Nanobody design against a Cro/Cl family transcriptional regulator

The target is a Cro/Cl family transcriptional regulator from Gammaproteobacteria, possibly a single domain of it.

Target sequence: MNDIQRAIHIIGTNRLAKACRVKHPSVNKWGKAGRLPRTEWTGETRYAEVIEQLSEGRVTVKELLRLPHRPPR

Starting nanobody, numbered sequentially along the chain: EVQLVESGGGVVQPGGSLRLSCVASRIIVGENLMAWYRQTPGNQRDWLATIDSDGGTSYADSVKGRFTVSRDNAKNTVYLQMNSLRPEDTALYYCRDVPSGYWGQGTLVTVSS

Computed backbone of the complex, before any changes:
């Protein structure tokens, strides 16, 4: 289970979609892809912050926005 | 132009209580994810509490059980009730409309004997 799927499990698709002001298919797409959209890295959207807050820190912004090519160690 | 105005900060003794208010204009607090943060000098703003449009609430571990977020939709106002205050709660407190990223100007809370 990737970090976004874990977030959806904790928060619920409906609650997360409403808080992010997106439709359910967008949330499901994030879960399937295992990553948030590019707008999170450009700063245009704040979905990672919404996830951290609604999950009460069980899924963090750091976990959701870690660099894709980051070395394993 | 969205405006968020925090108030209710002040000086309080350890163990005391304060209630902060955040009055919003040009947004409807009951339709948005609203949150409280705080900031100490030299640090990033720390998330504290969130209230969603359905009235669901979430809290950071550091304040859970001591702080309560609420709102009054008729007054377009979000509240933060802070109990059992500690010196480490001393900070500038902000409210935020999280999806849009708008911040208030902050209200200072000082917890000191």
């Amino acid at each position: 289970m990737n970090d976004i799927q874990r977030a959806i499990h904790i928060i619920g698709t409906n609650r997360l979609a409403k808080a992010c002001r997106v439709k359910h298919p967008s949330v499901n797409k994030w879960g399937k892809a295992g990553r948030l959209p590019r707008t999170e890295w450009t700063g245009e959207t704040r979905y990672a912050e919404v996830i951290e807050q609604l999950s009460e820190g069980r899924v963090t912004v750091k976990e959701l926005l870690r660099l894709p090519h980051r070395p394993p160690r | 132009e969205v405006q968020l105005v925090e108030s209710g900060g002040g000086v309080v003794q350890p163990g005391g209580s304060l209630r902060l208010s955040c009055v919003a204009s040009r947004i409807i607090v009951g339709e948005n994810l609203m949150a409280w943060y705080r900031q100490t000098p030299g640090n990033q703003r720390d998330w504290l509490a969130t209230i969603d449009s359905d009235g669901g609430t979430s809290y950071a571990d550091s304040v859970k059980g001591r702080f309560t977020v609420s709102r009054d939709n008729a007054k377009n106002t979000v509240y933060l009730q802070m109990n059992s205050l500690r010196p480490e709660d001393t900070a500038l407190y902000y409210c935020r409309d999280v999806p849009s990223g708008y911040w208030g100007q902050g209200t200072l809370v000082t917890v000191s004997s």

All structures and binding outcomes here are computational predictions, and none has been measured.

Trial 1 combines Y59L in the binder's CDR2 with R96A in CDR3, and the pair is computed to be strongly unfavorable. In the starting design, the backbone of Y59 hydrogen bonds to target E56, while R96 forms a salt bridge with target E49 and lies near the like charge of target R46. The variant has no reliable placement on the target. Alanine cannot keep the salt bridge, but either change could be responsible.

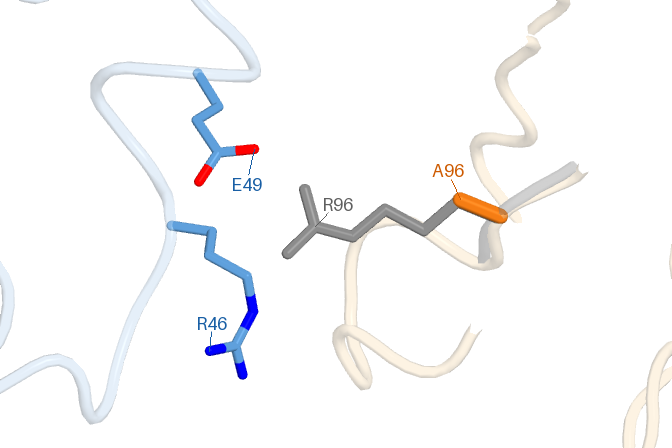
R96A near target R46 and E49, with the variant overlaid on the earlier pose, the old side chain gray, the new one orange and target residues blue. In every panel, a dashed line is a polar contact in that particular model; the discussion ignores those that don't recur across predictions.

Trial 2 makes A35I in CDR1, and predicted binding is greatly reduced. The alanine only grazes target Q53, and with isoleucine no dependable complex emerges. A larger, branched side chain may crowd this spot, where binder Y37, W47 and T50 all hydrogen bond to that glutamine.

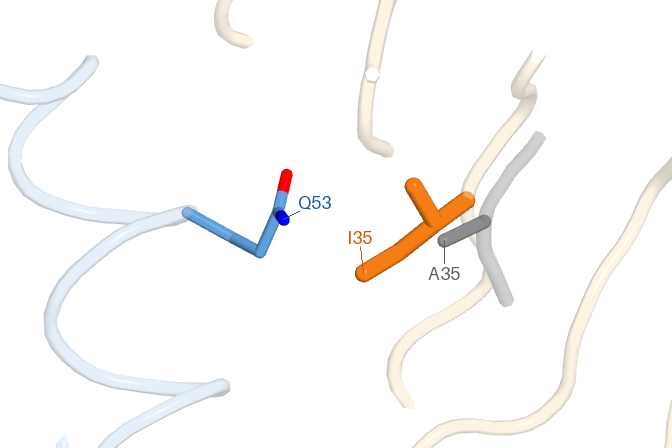
A35I beside target Q53.

Trial 3 tests L33I, also in CDR1, and the variant is predicted to bind worse. Leucine rests against A19 and V50 on the target's helices. Isoleucine keeps V50 but trades A19 for target L54, and binder W47 loses its hydrogen bond to target Q53. Both side chains are hydrophobic, so shape and reach toward A19 probably matter.

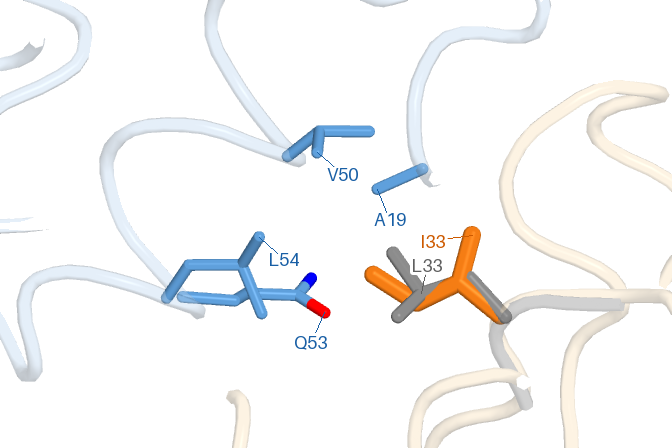
L33I among target A19, V50, Q53 and L54.

With D54E in CDR2, trial 4 leaves predicted binding essentially unchanged. Aspartate forms a salt bridge with target K18, and the longer glutamate keeps it while adding some packing against the lysine. Either acid seems to suit this flexible partner. The starting design remains the running best.

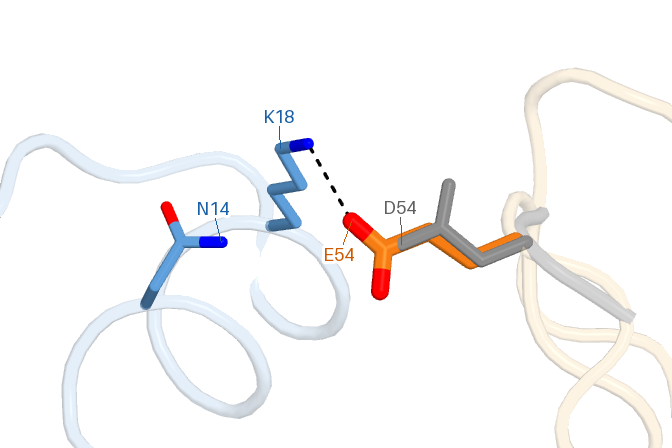
D54E with target N14 and K18.

Trial 5 changes R96 to methionine (R96M), which is computed to be unfavorable. Methionine removes the like charge near target R46, but it also gives up the salt bridge to target E49 and hardly reaches either residue. Binder W47 again loses its hydrogen bond to target Q53. The attraction to E49 appears to outweigh any repulsion from R46, which would also fit trial 1.

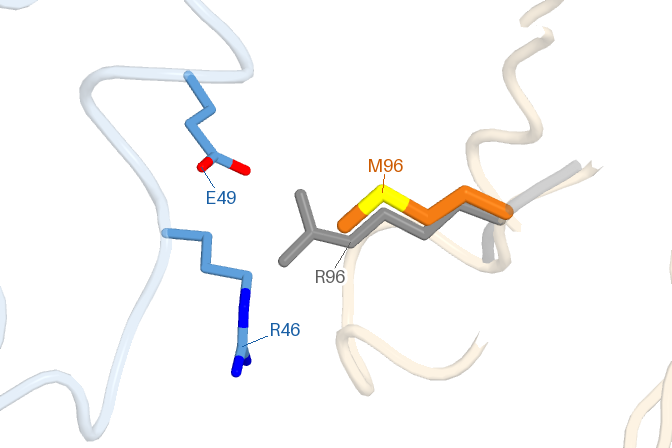
R96M near target R46 and E49.

In trial 6, the CDR2 change D52Y gives a design predicted to bind far worse. The aspartate forms a salt bridge with target R15, whereas the tyrosine variant cannot be placed with confidence. Lost charge pairing and the bulk of the ring are both plausible causes.

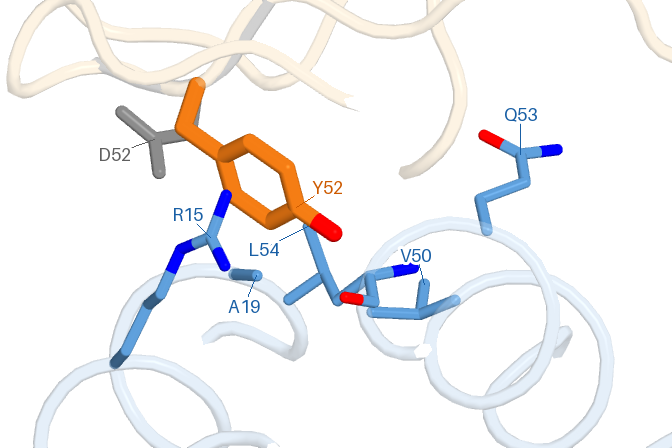
D52Y, overlaid on the earlier pose, with target R15, A19, V50, Q53 and L54.

Trial 7 introduces S100T in CDR3, and predicted binding is improved. Threonine keeps serine's backbone hydrogen bond to target R46, so the differences lie elsewhere. Binder R96 and V98 now pack against target E49, and binder T50 against target Q53, although W47 loses its hydrogen bond to Q53. The branched side chain may settle the loop into a closer fit. This design becomes the running best.

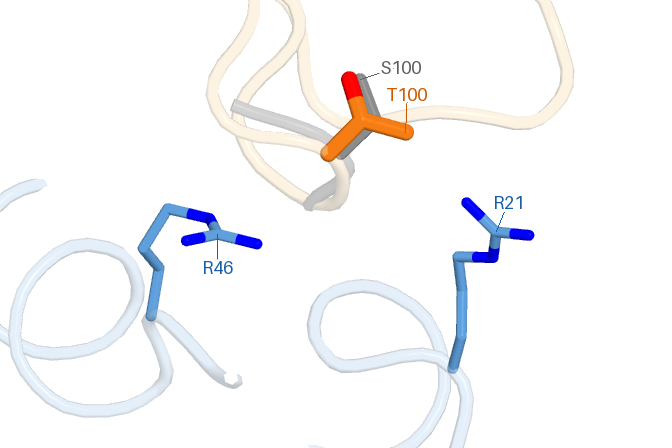
S100T with target R21 and R46.

Trial 8 pairs S53L with D54E in CDR2, and together they are computed to be unfavorable. Serine only brushes target K18, and leucine does little more, with glancing contact to K18 and A19. The glutamate keeps the K18 salt bridge. Since D54E alone is neutral in trial 4, leucine is the likelier cause, though its contacts do not show why.

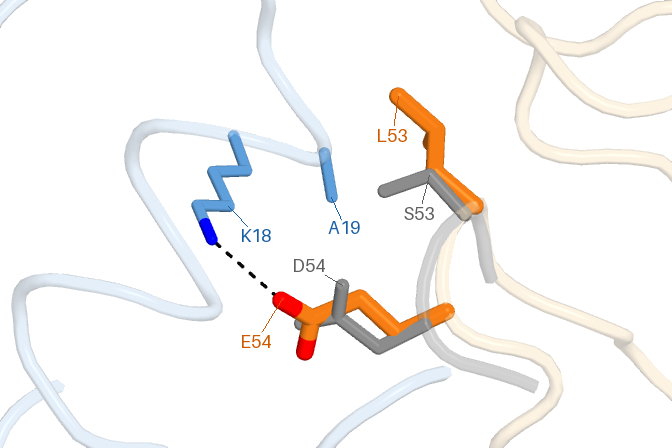
S53L and D54E beside target K18 and A19.

Trial 9 brings D54H and S58Y into CDR2, and predicted binding is reduced. Histidine lies against target K18 without the aspartate's salt bridge. Tyrosine spreads over target Q53, L54 and E56 but lacks serine's hydrogen bond to the Q53 backbone. Binder L33 gains contact with target L54, while binder D52 loses its salt bridge to target R15. The added packing seems a poor exchange for the polar contacts, though the two changes cannot be separated.

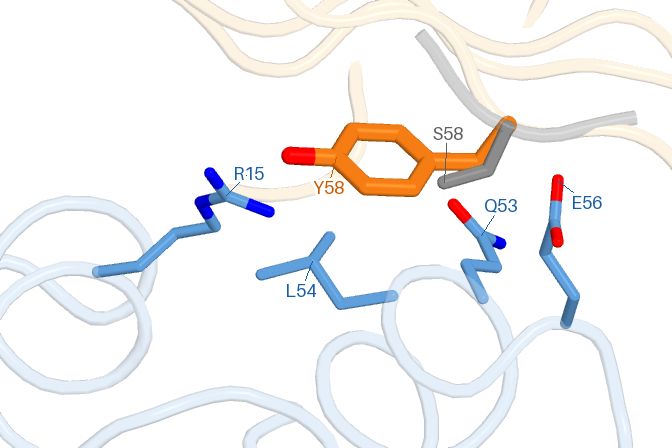
S58Y with target R15, Q53, L54 and E56.

The change in trial 10, T50R in CDR2, is computed to be highly unfavorable. Threonine both hydrogen bonds to target Q53 and sits snugly against it. With arginine, the prediction finds no convincing binding arrangement. A long, charged side chain probably does not fit where the short hydroxyl-bearing one does.

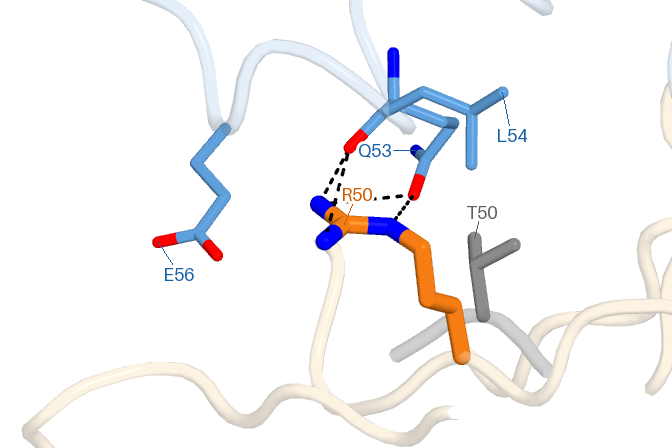
T50R near target Q53, L54 and E56.

Trial 11 combines S53W in CDR2 with V98H in CDR3, and the result is predicted to bind much worse. Tryptophan covers target R15, K18 and A19, where serine made little contact. Histidine hydrogen bonds to target Q53 but gives up valine's packing on target E49 and its backbone bond to target R46. Binder W47 regains its bond to Q53, yet binder D54 loses the K18 salt bridge, and T50 and R96 lose packing. Either ring could be pushing its neighbors out of place.

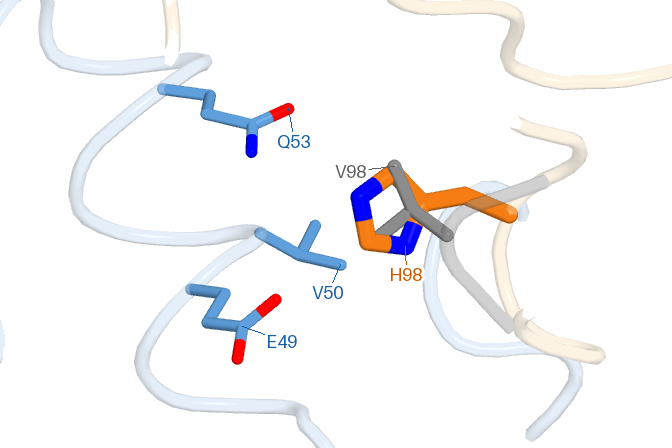
V98H with target E49, V50 and Q53.

Trial 12 makes S58N in CDR2 and V98T in CDR3, and the design is predicted to bind better. Serine's hydrogen bond to the target Q53 backbone gives way to asparagine's bonds with target R15, E56 and the L54 backbone, along with packing on L54 and E56. Threonine loses the backbone bond to target R46 but stays against target E49 while touching and hydrogen bonding to Q53. Binder L33 also reaches target L54.

Histidine at binder position 98 bonds to Q53 too, so that bond alone is unlikely to explain the gain, and keeping valine's compact shape may matter. Neither change is tested alone, and both join S100T in the running best.

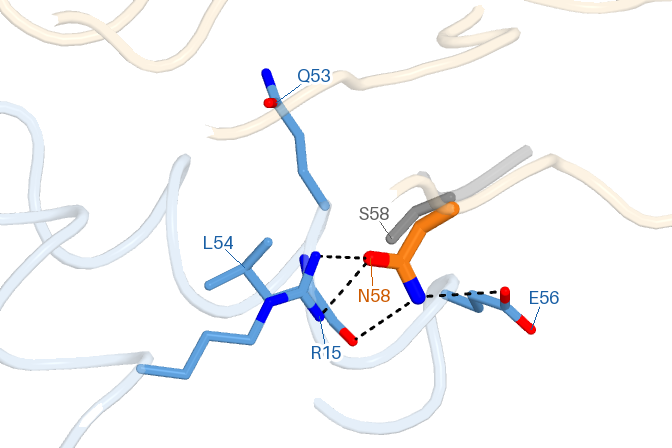
S58N among target R15, Q53, L54 and E56.

With G56T in CDR2, trial 13 sees predicted binding reduced. Glycine makes only light contact with target R15, and threonine presses against it. The extra contact does not account for the loss, but the loop may need glycine's backbone freedom or the room it leaves for the arginine.

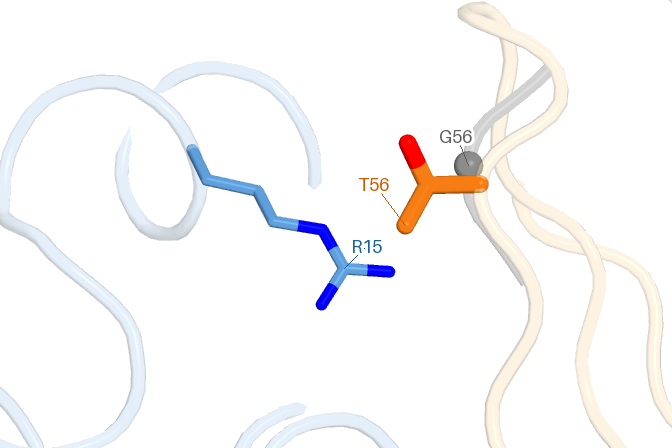
G56T beside target R15.

Trial 14 joins L33M in CDR1 to T100I in CDR3, a pair computed to be strongly unfavorable. Methionine keeps target V50 and L54 and adds Q53, but leaves A19, as isoleucine does in trial 3. At binder position 100, isoleucine loses the backbone hydrogen bond to target R46, and so does neighboring P99. Both sites give up contacts, so either or both may contribute.

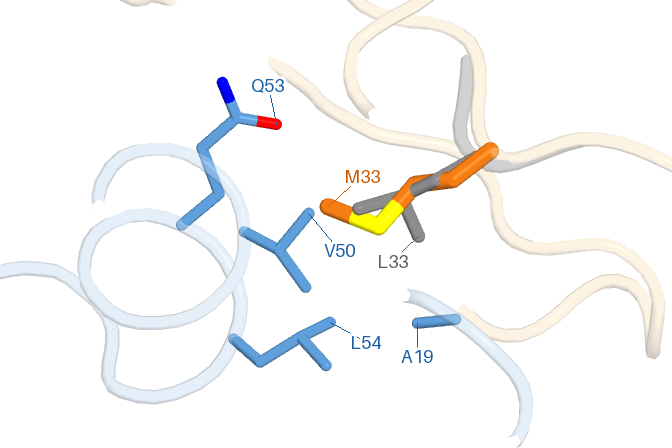
L33M with target A19, V50, Q53 and L54.

Trial 15 makes E31L in CDR1, which is computed to be favorable. Neither glutamate nor leucine does more than graze target R21, but the surrounding contacts shift. The backbone of binder G30 now hydrogen bonds to R21, and binder N32 exchanges its bond to R21 for bonds to the backbone of target K18 and A19. The benefit is probably indirect, through how the loop sits. E31L is carried into the running best.

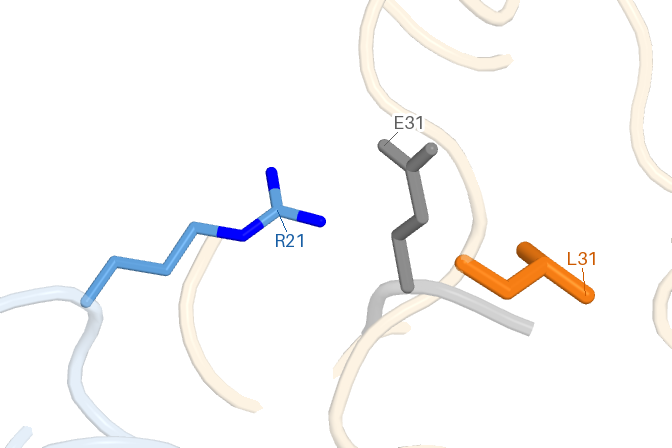
E31L near target R21.

After P99L in CDR3, the change in trial 16, predicted binding is about the same. Leucine keeps proline's backbone hydrogen bond to target R46 and adds packing against target C20, R21 and Y47. Binder L31 gains a backbone bond to R21, but the bonds that G30 and N32 acquire in trial 15 disappear. Gains and losses may cancel, and the running best keeps proline.

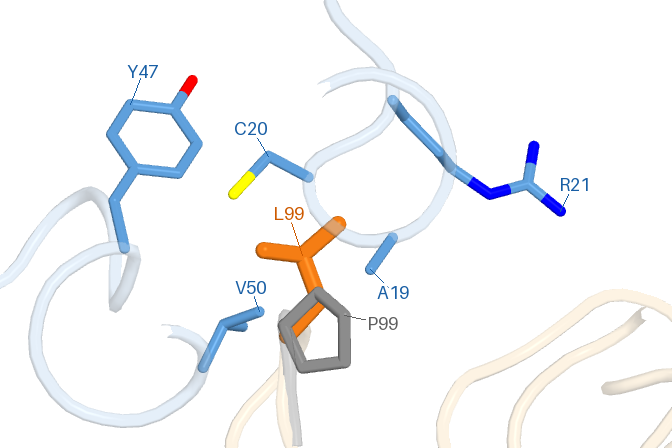
P99L among target A19, C20, R21, Y47 and V50.

Trial 17 places G101E in CDR3, and predicted binding is sharply reduced. Glycine scarcely meets target R46, whereas glutamate lies against it and forms a salt bridge. Binder D97 also gains a salt bridge to target R21. However, binder Y37 loses a hydrogen bond to target E49, and binder T50 and D54 lose packing on target Q53 and K18. The new charge pairs may come at the cost of shifting the wider interface.

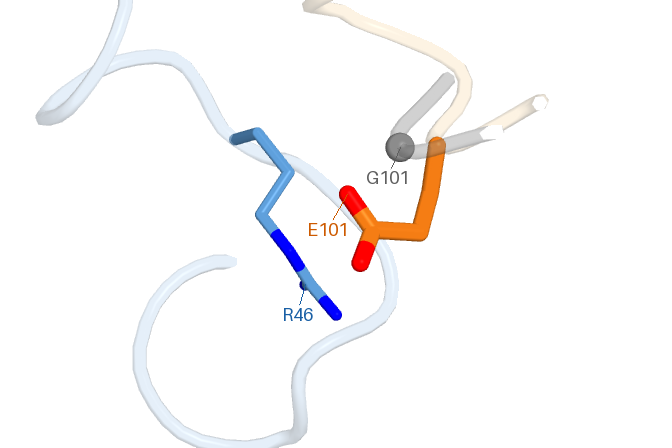
G101E beside target R46.

The best design overall comes from trial 15. It carries E31L, S58N, V98T and S100T and is predicted to bind far better than the starting nanobody, with a confidently modelled interface.

Final sequence: EVQLVESGGGVVQPGGSLRLSCVASRIIVGLNLMAWYRQTPGNQRDWLATIDSDGGTNYADSVKGRFTVSRDNAKNTVYLQMNSLRPEDTALYYCRDTPTGYWGQGTLVTVSS

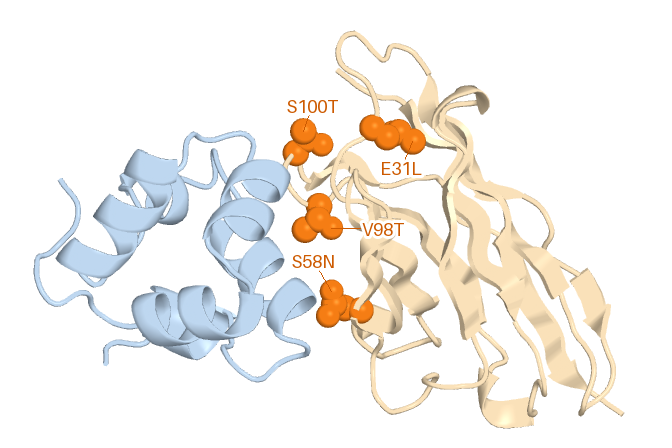
The final complex, with the target pale blue, the binder pale orange and side chains that differ from the start shown as orange spheres.

For this target, the predictions favor a small hydrophobic contact surrounded by well-matched polar groups. Leucine at binder position 33 covers target A19, V50 and L54. Target Q53 takes hydrogen bonds from binder Y37, T50 and T98, with W47 packed alongside. Binder N58 links target R15, L54 and E56, and E56 is also held by binder K64 and the Y59 backbone.

The favored charges are aspartate at binder position 52 for target R15, either acid at 54 for target K18, and arginine at 96 for target E49. In the loops, the backbone of binder P99 and T100 engages target R46, with threonine preferred to serine at 100 and leucine tolerated at 99. Leucine is preferred to glutamate at binder position 31, apparently helping G30 and N32 meet target K18, A19 and R21.

The predictions argue against removing those salt bridges, swapping binder L33 for a similar hydrophobic residue, or enlarging binder A35, T50, G56 and G101. Large side chains at binder positions 53, 58 and 98 also fare poorly, though they are tested only in pairs. Added packing or a new salt bridge is not enough by itself, and the favored changes are modest in size and leave the existing charge pairs intact.